Researcher: The target is the UPF0102 protein ENN08_02045 from Bacteroidota, or possibly one domain of it: MAEHNELGKSGEQIAIEHLTNKGYKILETNWRAGRFEIDIIAQVNKQIIVAEVKTRTSNYLMEPEAAVTKDKRRMLIKAADIYVQRHNIDLEVRFDIISIVISKEEFRINHIEDAFYPMM

The starting nanobody, numbered sequentially like the target, is: QVQLVESGGGVVQTGDSLMLSCTVSGHTLSKYDSGWFRQTPRKQREFVAAILPSGRIVIYGNSVKGRFTVSRDNAKNMVYLRMNSLKPEDTAVYFCAVNSDYDKIGSPPDDYDYWGQGTQVTVSS

The two are predicted to dock like this:
Amino acid sequence: MAEHNELGKSGEQIAIEHLTNKGYKILETNWRAGRFEIDIIAQVNKQIIVAEVKTRTSNYLMEPEAAVTKDKRRMLIKAADIYVQRHNIDLEVRFDIISIVISKEEFRINHIEDAFYPMM
Amino acid sequence: QVQLVESGGGVVQTGDSLMLSCTVSGHTLSKYDSGWFRQTPRKQREFVAAILPSGRIVIYGNSVKGRFTVSRDNAKNMVYLRMNSLKPEDTAVYFCAVNSDYDKIGSPPDDYDYWGQGTQVTVSS
Repeated sequence: MAEHNELGKSGEQIAIEHLTNKGYKILETNWRAGRFEIDIIAQVNKQIIVAEVKTRTSNYLMEPEAAVTKDKRRMLIKAADIYVQRHNIDLEVRFDIISIVISKEEFRINHIEDAFYPMM
Repeated sequence: QVQLVESGGGVVQTGDSLMLSCTVSGHTLSKYDSGWFRQTPRKQREFVAAILPSGRIVIYGNSVKGRFTVSRDNAKNMVYLRMNSLKPEDTAVYFCAVNSDYDKIGSPPDDYDYWGQGTQVTVSS
């Protein structure tokens, strides 16, 4: 069974199309290395973009769209480091959040560039 | 078996620059998070900076951001800390450390398991 619900897949496809339409080159989707995972890895303007996709099917609950837990940020930072080391990439890394709200036949995208920096 | 040796400490004046070096032996540095910490006699150990294995992702403590630069040379098993615009408040013993369990997601300093003996930096007014 696809334990990622069909909404999660739909949100990620929306994010991929959004990035592609903005001129990003998609390098990886659903990238994994052991316990580390990244939803989308892309490249634009000589930067590597690590994008976390957050998908909701309702506007009932308004969460801060930039909210990513400390543990999730640490995981993404280490995952990005593994990726750039394995591929011998010397480009700067930017961490983005793409928040997608899907209703029946419409969706809304909030793409937050530079959503967080590596911090302790 | 893993040994870390800091060097480059000394006495300097406010506003000066200084570069610390850390030589790592016994294991290959390229698989480890590396960091710098500092301690004064009356305070707990303070996080200064960290650099991840790729050399591309760096983390700075708020008190040093914009003034200090961490770097690494994996081929030489070396970690560096360039300290610019030094202040008397930067006076401390500086320690190099590594986290040998890269897969572990934890909080400094508890997740760093190998430490050097430290090098003294003294910044005069």

Modeller: All structures and binding effects here are predicted by computer rather than measured in a laboratory.

Researcher: What happens when the nanobody has Arg56 to Met, Ile57 to Val and Ser107 to Val?

Modeller: This mutant is predicted to be strongly beneficial, and it becomes the template. In CDR2, Arg56 rested against the target's Asp90. With the pose shifted, Met56 lies along target Val84, Asp90, Leu91 and Glu92, and forms a backbone-to-backbone hydrogen bond with strand residue Val93. Val57 keeps target Ala80 and Asp81 but trades Pro118 for Val93 and Phe95. In CDR3, Val107 gives up a hydrogen bond to target Arg74 and meets Met120, while framework Lys65 gains a salt bridge to target Asp114. The nonpolar side chains probably help CDR2 settle against the strand, though the three changes share the credit.

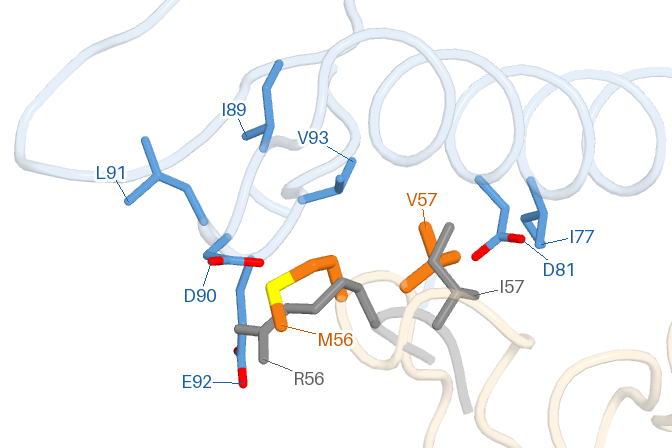
Arg56 to Met and Ile57 to Val near target Asp81, Asp90 and Val93, with old side chains gray, new ones orange and target residues blue. Dashes in these pictures mark polar contacts in a single prediction; a bond that most other predictions lack is treated as absent in the text.

Researcher: And Leu52 to Arg, Tyr102 to Leu and Lys104 to Glu on that template?

Modeller: They are predicted to be severely deleterious, leaving no reliable binding arrangement. In the template, CDR2's Leu52 sits against Ile77, Lys78 and Asp81 of a target helix. In CDR3, Tyr102 grazes that lysine and the backbone of Lys104 hydrogen-bonds to it. Arginine may be unwelcome so close to another positive charge, but the cause is unresolved.

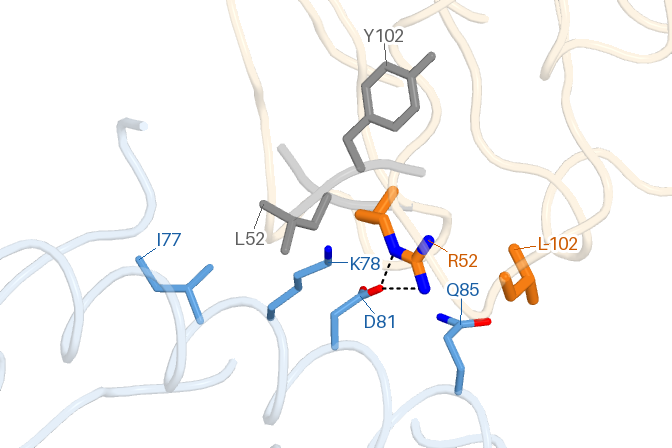
Leu52 to Arg and Tyr102 to Leu beside target Ile77, Lys78 and Asp81.

Researcher: How about Pro53 to Asp, Ser54 to Gln and Val107 to Leu?

Modeller: Here the prediction is strongly deleterious, with no dependable pose. CDR2's Ser54 normally hydrogen-bonds to target Asp81 through both backbone and side chain, and touches Gln85. Glutamine may be too long for that fit, and Asp53 puts a negative charge near Asp81, which Pro53 only brushed. Whether Leu107 could keep valine's contact with target Met120 is unknown.

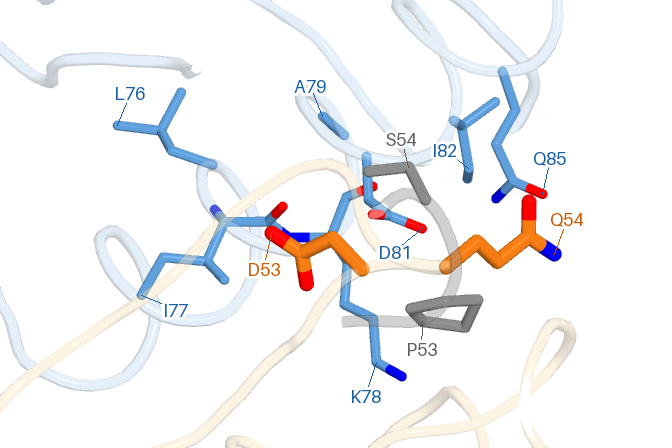
Pro53 to Asp and Ser54 to Gln, overlaid on the template's pose near target Asp81 and Gln85.

Researcher: What do Ile59 to Glu, Asp103 to Glu and Ile105 to Phe do?

Modeller: Their predicted effect is highly deleterious. Glu59 finds a salt bridge with target Arg73, but loses isoleucine's packing against Ile77 and Met120. Glu103 drops the salt bridge that aspartate made with target Arg35. Phe105 merely skims target Arg74 and Lys78, whereas isoleucine nestled against both and Ile77. One new charge pair apparently cannot repay these losses.

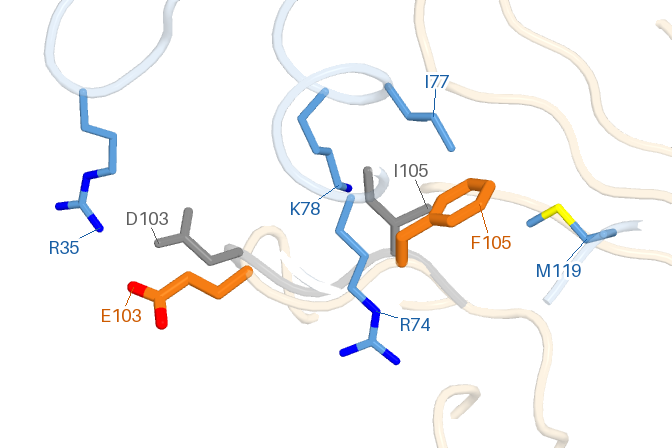
Ile105 to Phe and Asp103 to Glu near target Arg35, Arg74, Ile77 and Lys78.

Researcher: Consider Ser54 to Thr, Gly55 to Pro and Pro108 to Asp.

Modeller: That set is predicted to be very deleterious, and no convincing complex emerges. Threonine keeps a hydroxyl but adds a methyl group where serine meets target Asp81. Gly55 only brushes that residue, yet proline restricts the backbone far more and could distort the CDR2 turn. Pro108, in CDR3, had no stable target contact to lose.

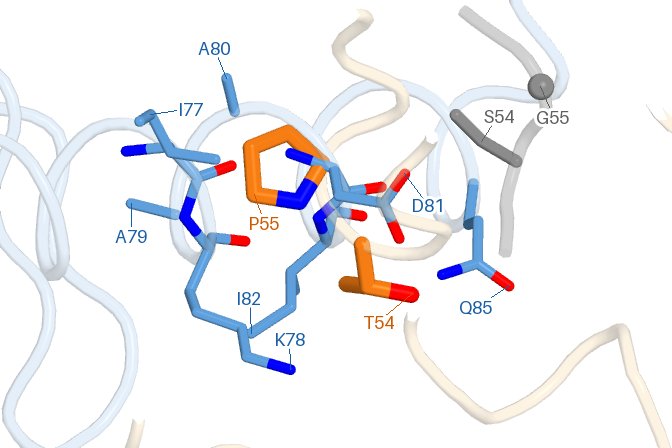
Ser54 to Thr and Gly55 to Pro, superimposed on the template's pose beside target Asp81 and Gln85.

Researcher: What of Leu52 to Tyr, Lys104 to Thr and Ile105 to Met?

Modeller: These are predicted to be roughly neutral, so the template stays. Tyr52 keeps target Ile77 and Asp81 but not Lys78. Thr104 loses the backbone bond to Lys78, and Met105 leaves the helix, just reaching target Arg35. The pose shifts, bringing the nanobody's Phe47 and Ile59 against target Pro118, which may offset the losses.

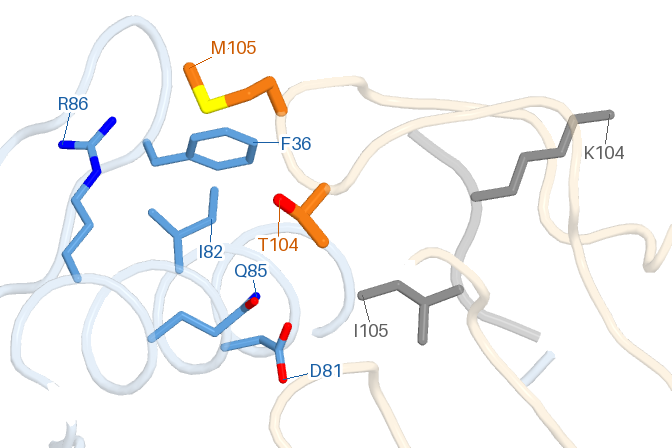
Ile105 to Met and Lys104 to Thr, with the template laid onto the new pose near target Phe36, Asp81 and Ile82.

Researcher: Suppose we take Ser54 to Thr, Val57 to Pro and Ile105 to Pro.

Modeller: A large deleterious effect is predicted, without a trustworthy pose. All three alter established contacts: Ser54 with target Asp81, Val57 with the patch around Val93 and Phe95, and Ile105 with the helix around Ile77. Proline lacks a backbone hydrogen to donate and could reshape both loops, although threonine may also contribute.

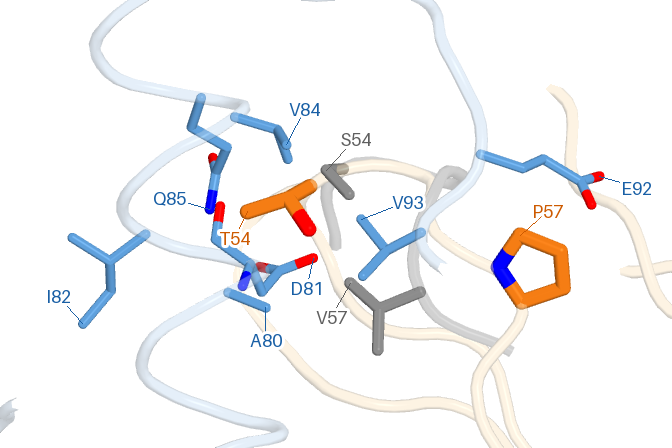
Val57 to Pro and Ser54 to Thr, placed on the template's pose near target Ala80, Asp81 and Val93.

Researcher: And Leu52 to Lys, Lys104 to Tyr and Asp111 to Gln?

Modeller: This combination is predicted to be markedly deleterious. Lys52 still touches target Ile77 and Asp81, but no longer Lys78. Tyr104 exchanges the backbone bond to Lys78 for packing on target Arg74, and Gln111 loses aspartate's faint contact with that arginine. The salt bridge from CDR1's Asp33 to Lys78 also goes, as does Ile105's packing on Arg74 and Lys78. Added positive charge plausibly suits this basic stretch poorly.

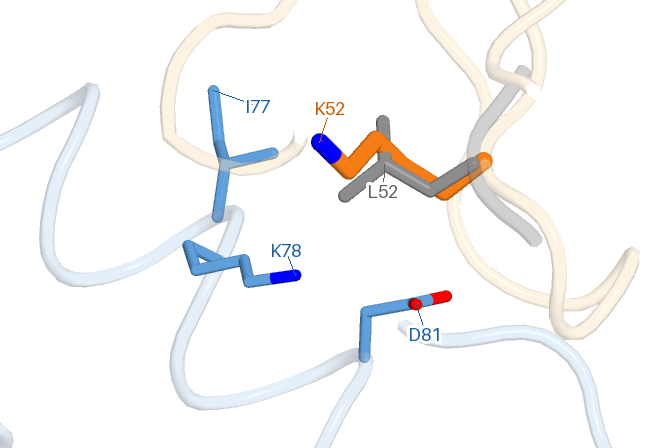
Leu52 to Lys beside target Ile77, Lys78 and Asp81.

Researcher: How do Ser54 to Arg, Gly55 to Ala and Asp103 to His fare?

Modeller: They are predicted to be strongly deleterious, and the binding position becomes uncertain. Arginine could in principle pair with target Asp81, but is much bulkier than the serine bonded there. Ala55 may strain the turn, and His103 removes the negative charge that paired with target Arg35.

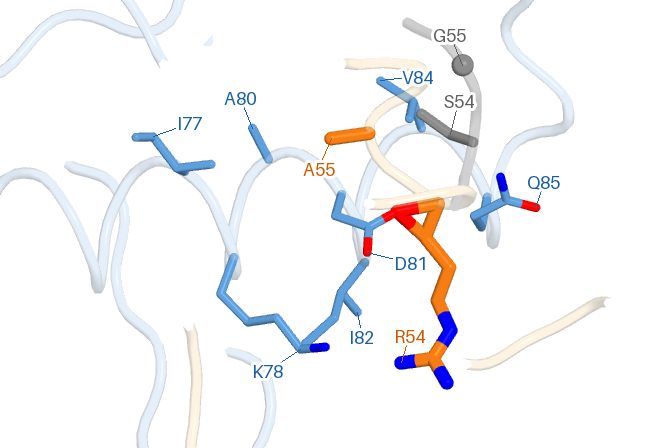
Ser54 to Arg and Gly55 to Ala near target Asp81, Val84 and Gln85.

Researcher: What about Met56 to His, Val57 to Leu and Tyr102 to Trp?

Modeller: The predicted result is deleterious by a wide margin. In a shifted pose, His56 hydrogen-bonds to target Asp90 and the backbone of Ile89, but loses the backbone pairing with Val93. Leu57 misses target Phe95, and the nanobody's Ile59 leaves target Ile77 and Met120. Trp102 packs more fully on target Lys78 than tyrosine did. I infer that these new contacts are worth less than CDR2's seat against the strand.

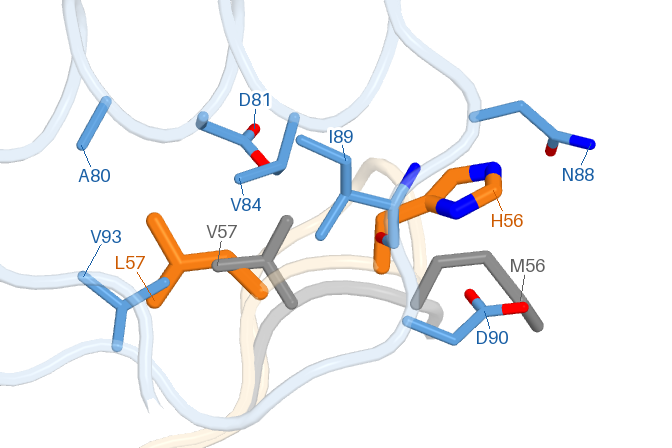
Met56 to His and Val57 to Leu, with the template overlaid on the new pose near target Ile89, Asp90 and Val93.

Researcher: Take Asp103 to Leu, Lys104 to Tyr and Ile105 to Ser.

Modeller: Together they are predicted to be heavily deleterious. Leu103 touches target Lys78 and reaches Arg35 with a backbone hydrogen bond instead of a salt bridge. Tyr104 packs on Lys78 rather than bonding to it, and little Ser105 loses isoleucine's hold on the helix. As the pose shifts, the nanobody's Ser54 loses its backbone bond to target Asp81 and Met56 leaves target Val84 and Leu91, so CDR3 changes seem able to unsettle CDR2.

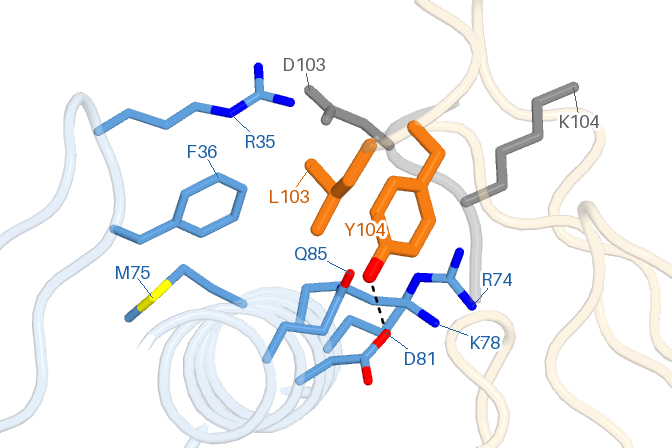
Asp103 to Leu and Lys104 to Tyr near target Arg35, Arg74 and Lys78.

Researcher: What comes of Val57 to Ile with Tyr102 to Trp?

Modeller: The pair is predicted to be sharply deleterious. Restored Ile57 contacts target Pro118 again instead of Val93 and Phe95, and neighbouring Met56 loses its backbone bond to Val93. Trp102 only grazes target Arg35, Phe36 and Lys78. One extra carbon at position 57 may hold CDR2 off the strand, though tryptophan's part cannot be separated.

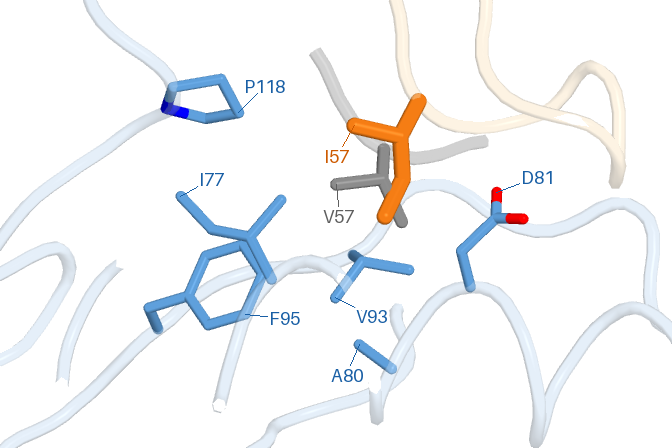
Val57 to Ile among target Ala80, Val93, Phe95 and Pro118.

Researcher: And Ser54 to Asp with Asn99 to Gly?

Modeller: Predictions put this as greatly deleterious, with no credible pose. Asp54 replaces serine's hydrogen-bond donor with a negative charge facing target Asp81, so repulsion is likely. Asn99 had no lasting target contact, but glycine there might loosen CDR3.

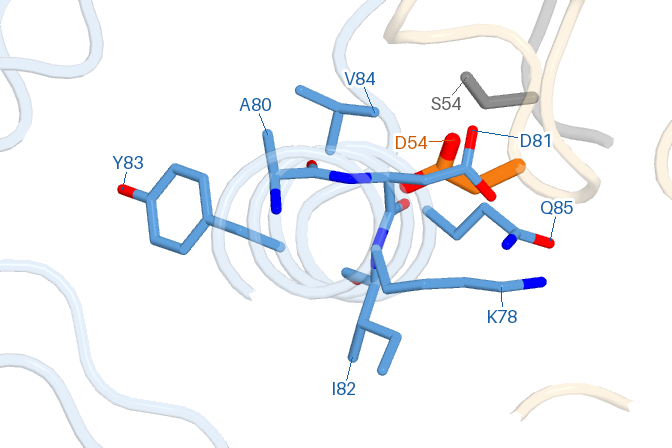
Ser54 to Asp, set on the template's pose beside target Asp81 and Gln85.

Researcher: How does Tyr102 to Asp with Pro108 to Asp turn out?

Modeller: It is predicted to be beneficial and becomes the template. Where Tyr102 hardly reached target Lys78, Asp102 makes a backbone hydrogen bond to it. Position 108 has no consistent target contact before or after. The added negative charges may complement the target's basic Arg74 and Lys78, although neither new aspartate forms a salt bridge.

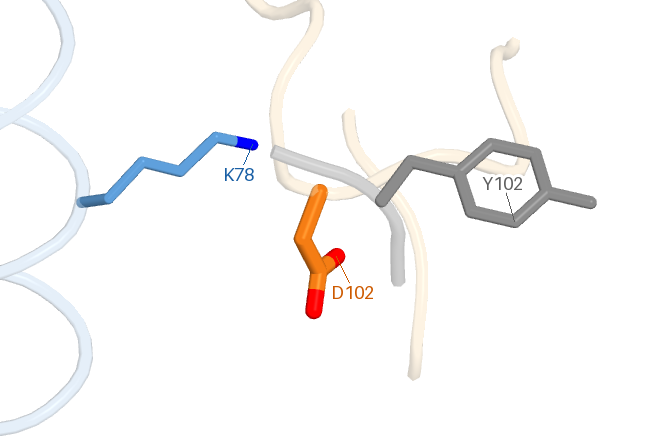
Tyr102 to Asp beside target Lys78.

Researcher: On that template, what about Asp33 to Ile, Asn99 to Thr and Lys104 to Ser?

Modeller: These too are predicted to be beneficial, and they are carried forward. Lys104 by now only brushed target Arg74, whereas Ser104 makes a backbone hydrogen bond to Lys78 and removes a positive charge near both. However, Ile33 gives up the salt bridge to Lys78 and scarcely touches it, and position 99 stays without a steady contact. The nanobody also loses Asp111's salt bridge to Arg74 and Val107's contact with target Met120, so the contacts only partly explain the gain.

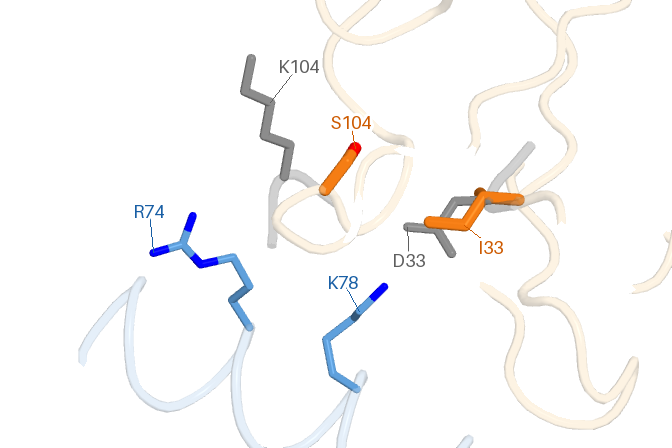
Lys104 to Ser and Asp33 to Ile near target Arg74 and Lys78.

Researcher: Which design is best overall?

Modeller: That last mutant, which has a confidently modelled interface and is predicted to be strongly beneficial relative to the start. It carries Ile33, Met56, Val57, Thr99, Asp102, Ser104, Val107 and Asp108: QVQLVESGGGVVQTGDSLMLSCTVSGHTLSKYISGWFRQTPRKQREFVAAILPSGMVVIYGNSVKGRFTVSRDNAKNMVYLRMNSLKPEDTAVYFCAVTSDDDSIGVDPDDYDYWGQGTQVTVSS

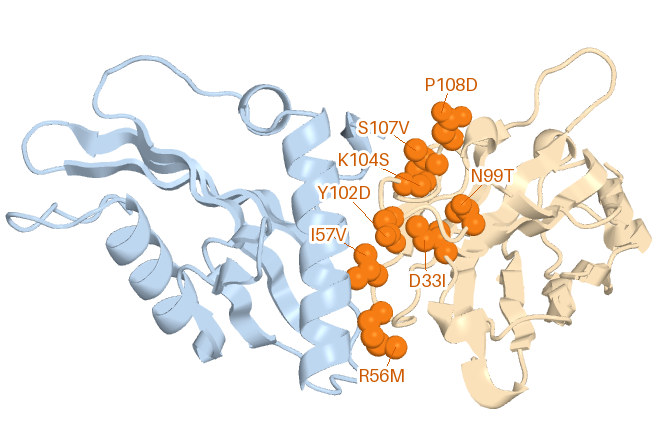
The whole final complex, with the target pale blue, the nanobody pale orange and side chains that differ from the start as orange spheres.

Researcher: So what does this target want from a binder?

Modeller: The predictions favor a CDR2 fitted between the target's helix and strand. That means small, hydrogen-bonding Ser54 at target Asp81, flexible Met56 with its backbone paired to target Val93, and compact Val57 against target Val93 and Phe95. Nonpolar Leu52 and Ile59 cover target Ile77, while framework Lys65 pairs with target Asp114.

In CDR3, they favor short acidic or polar residues at 102 to 104, whose backbones bond to target Arg74 and Lys78, followed by hydrophobic Ile105 against the helix. Salt bridges to those two target residues appear dispensable.

They argue against replacing Ser54 or Gly55, enlarging Val57, putting positive charge at 52, or introducing proline at contact positions. Because the changes came in groups, these preferences are inferred from patterns across mutants.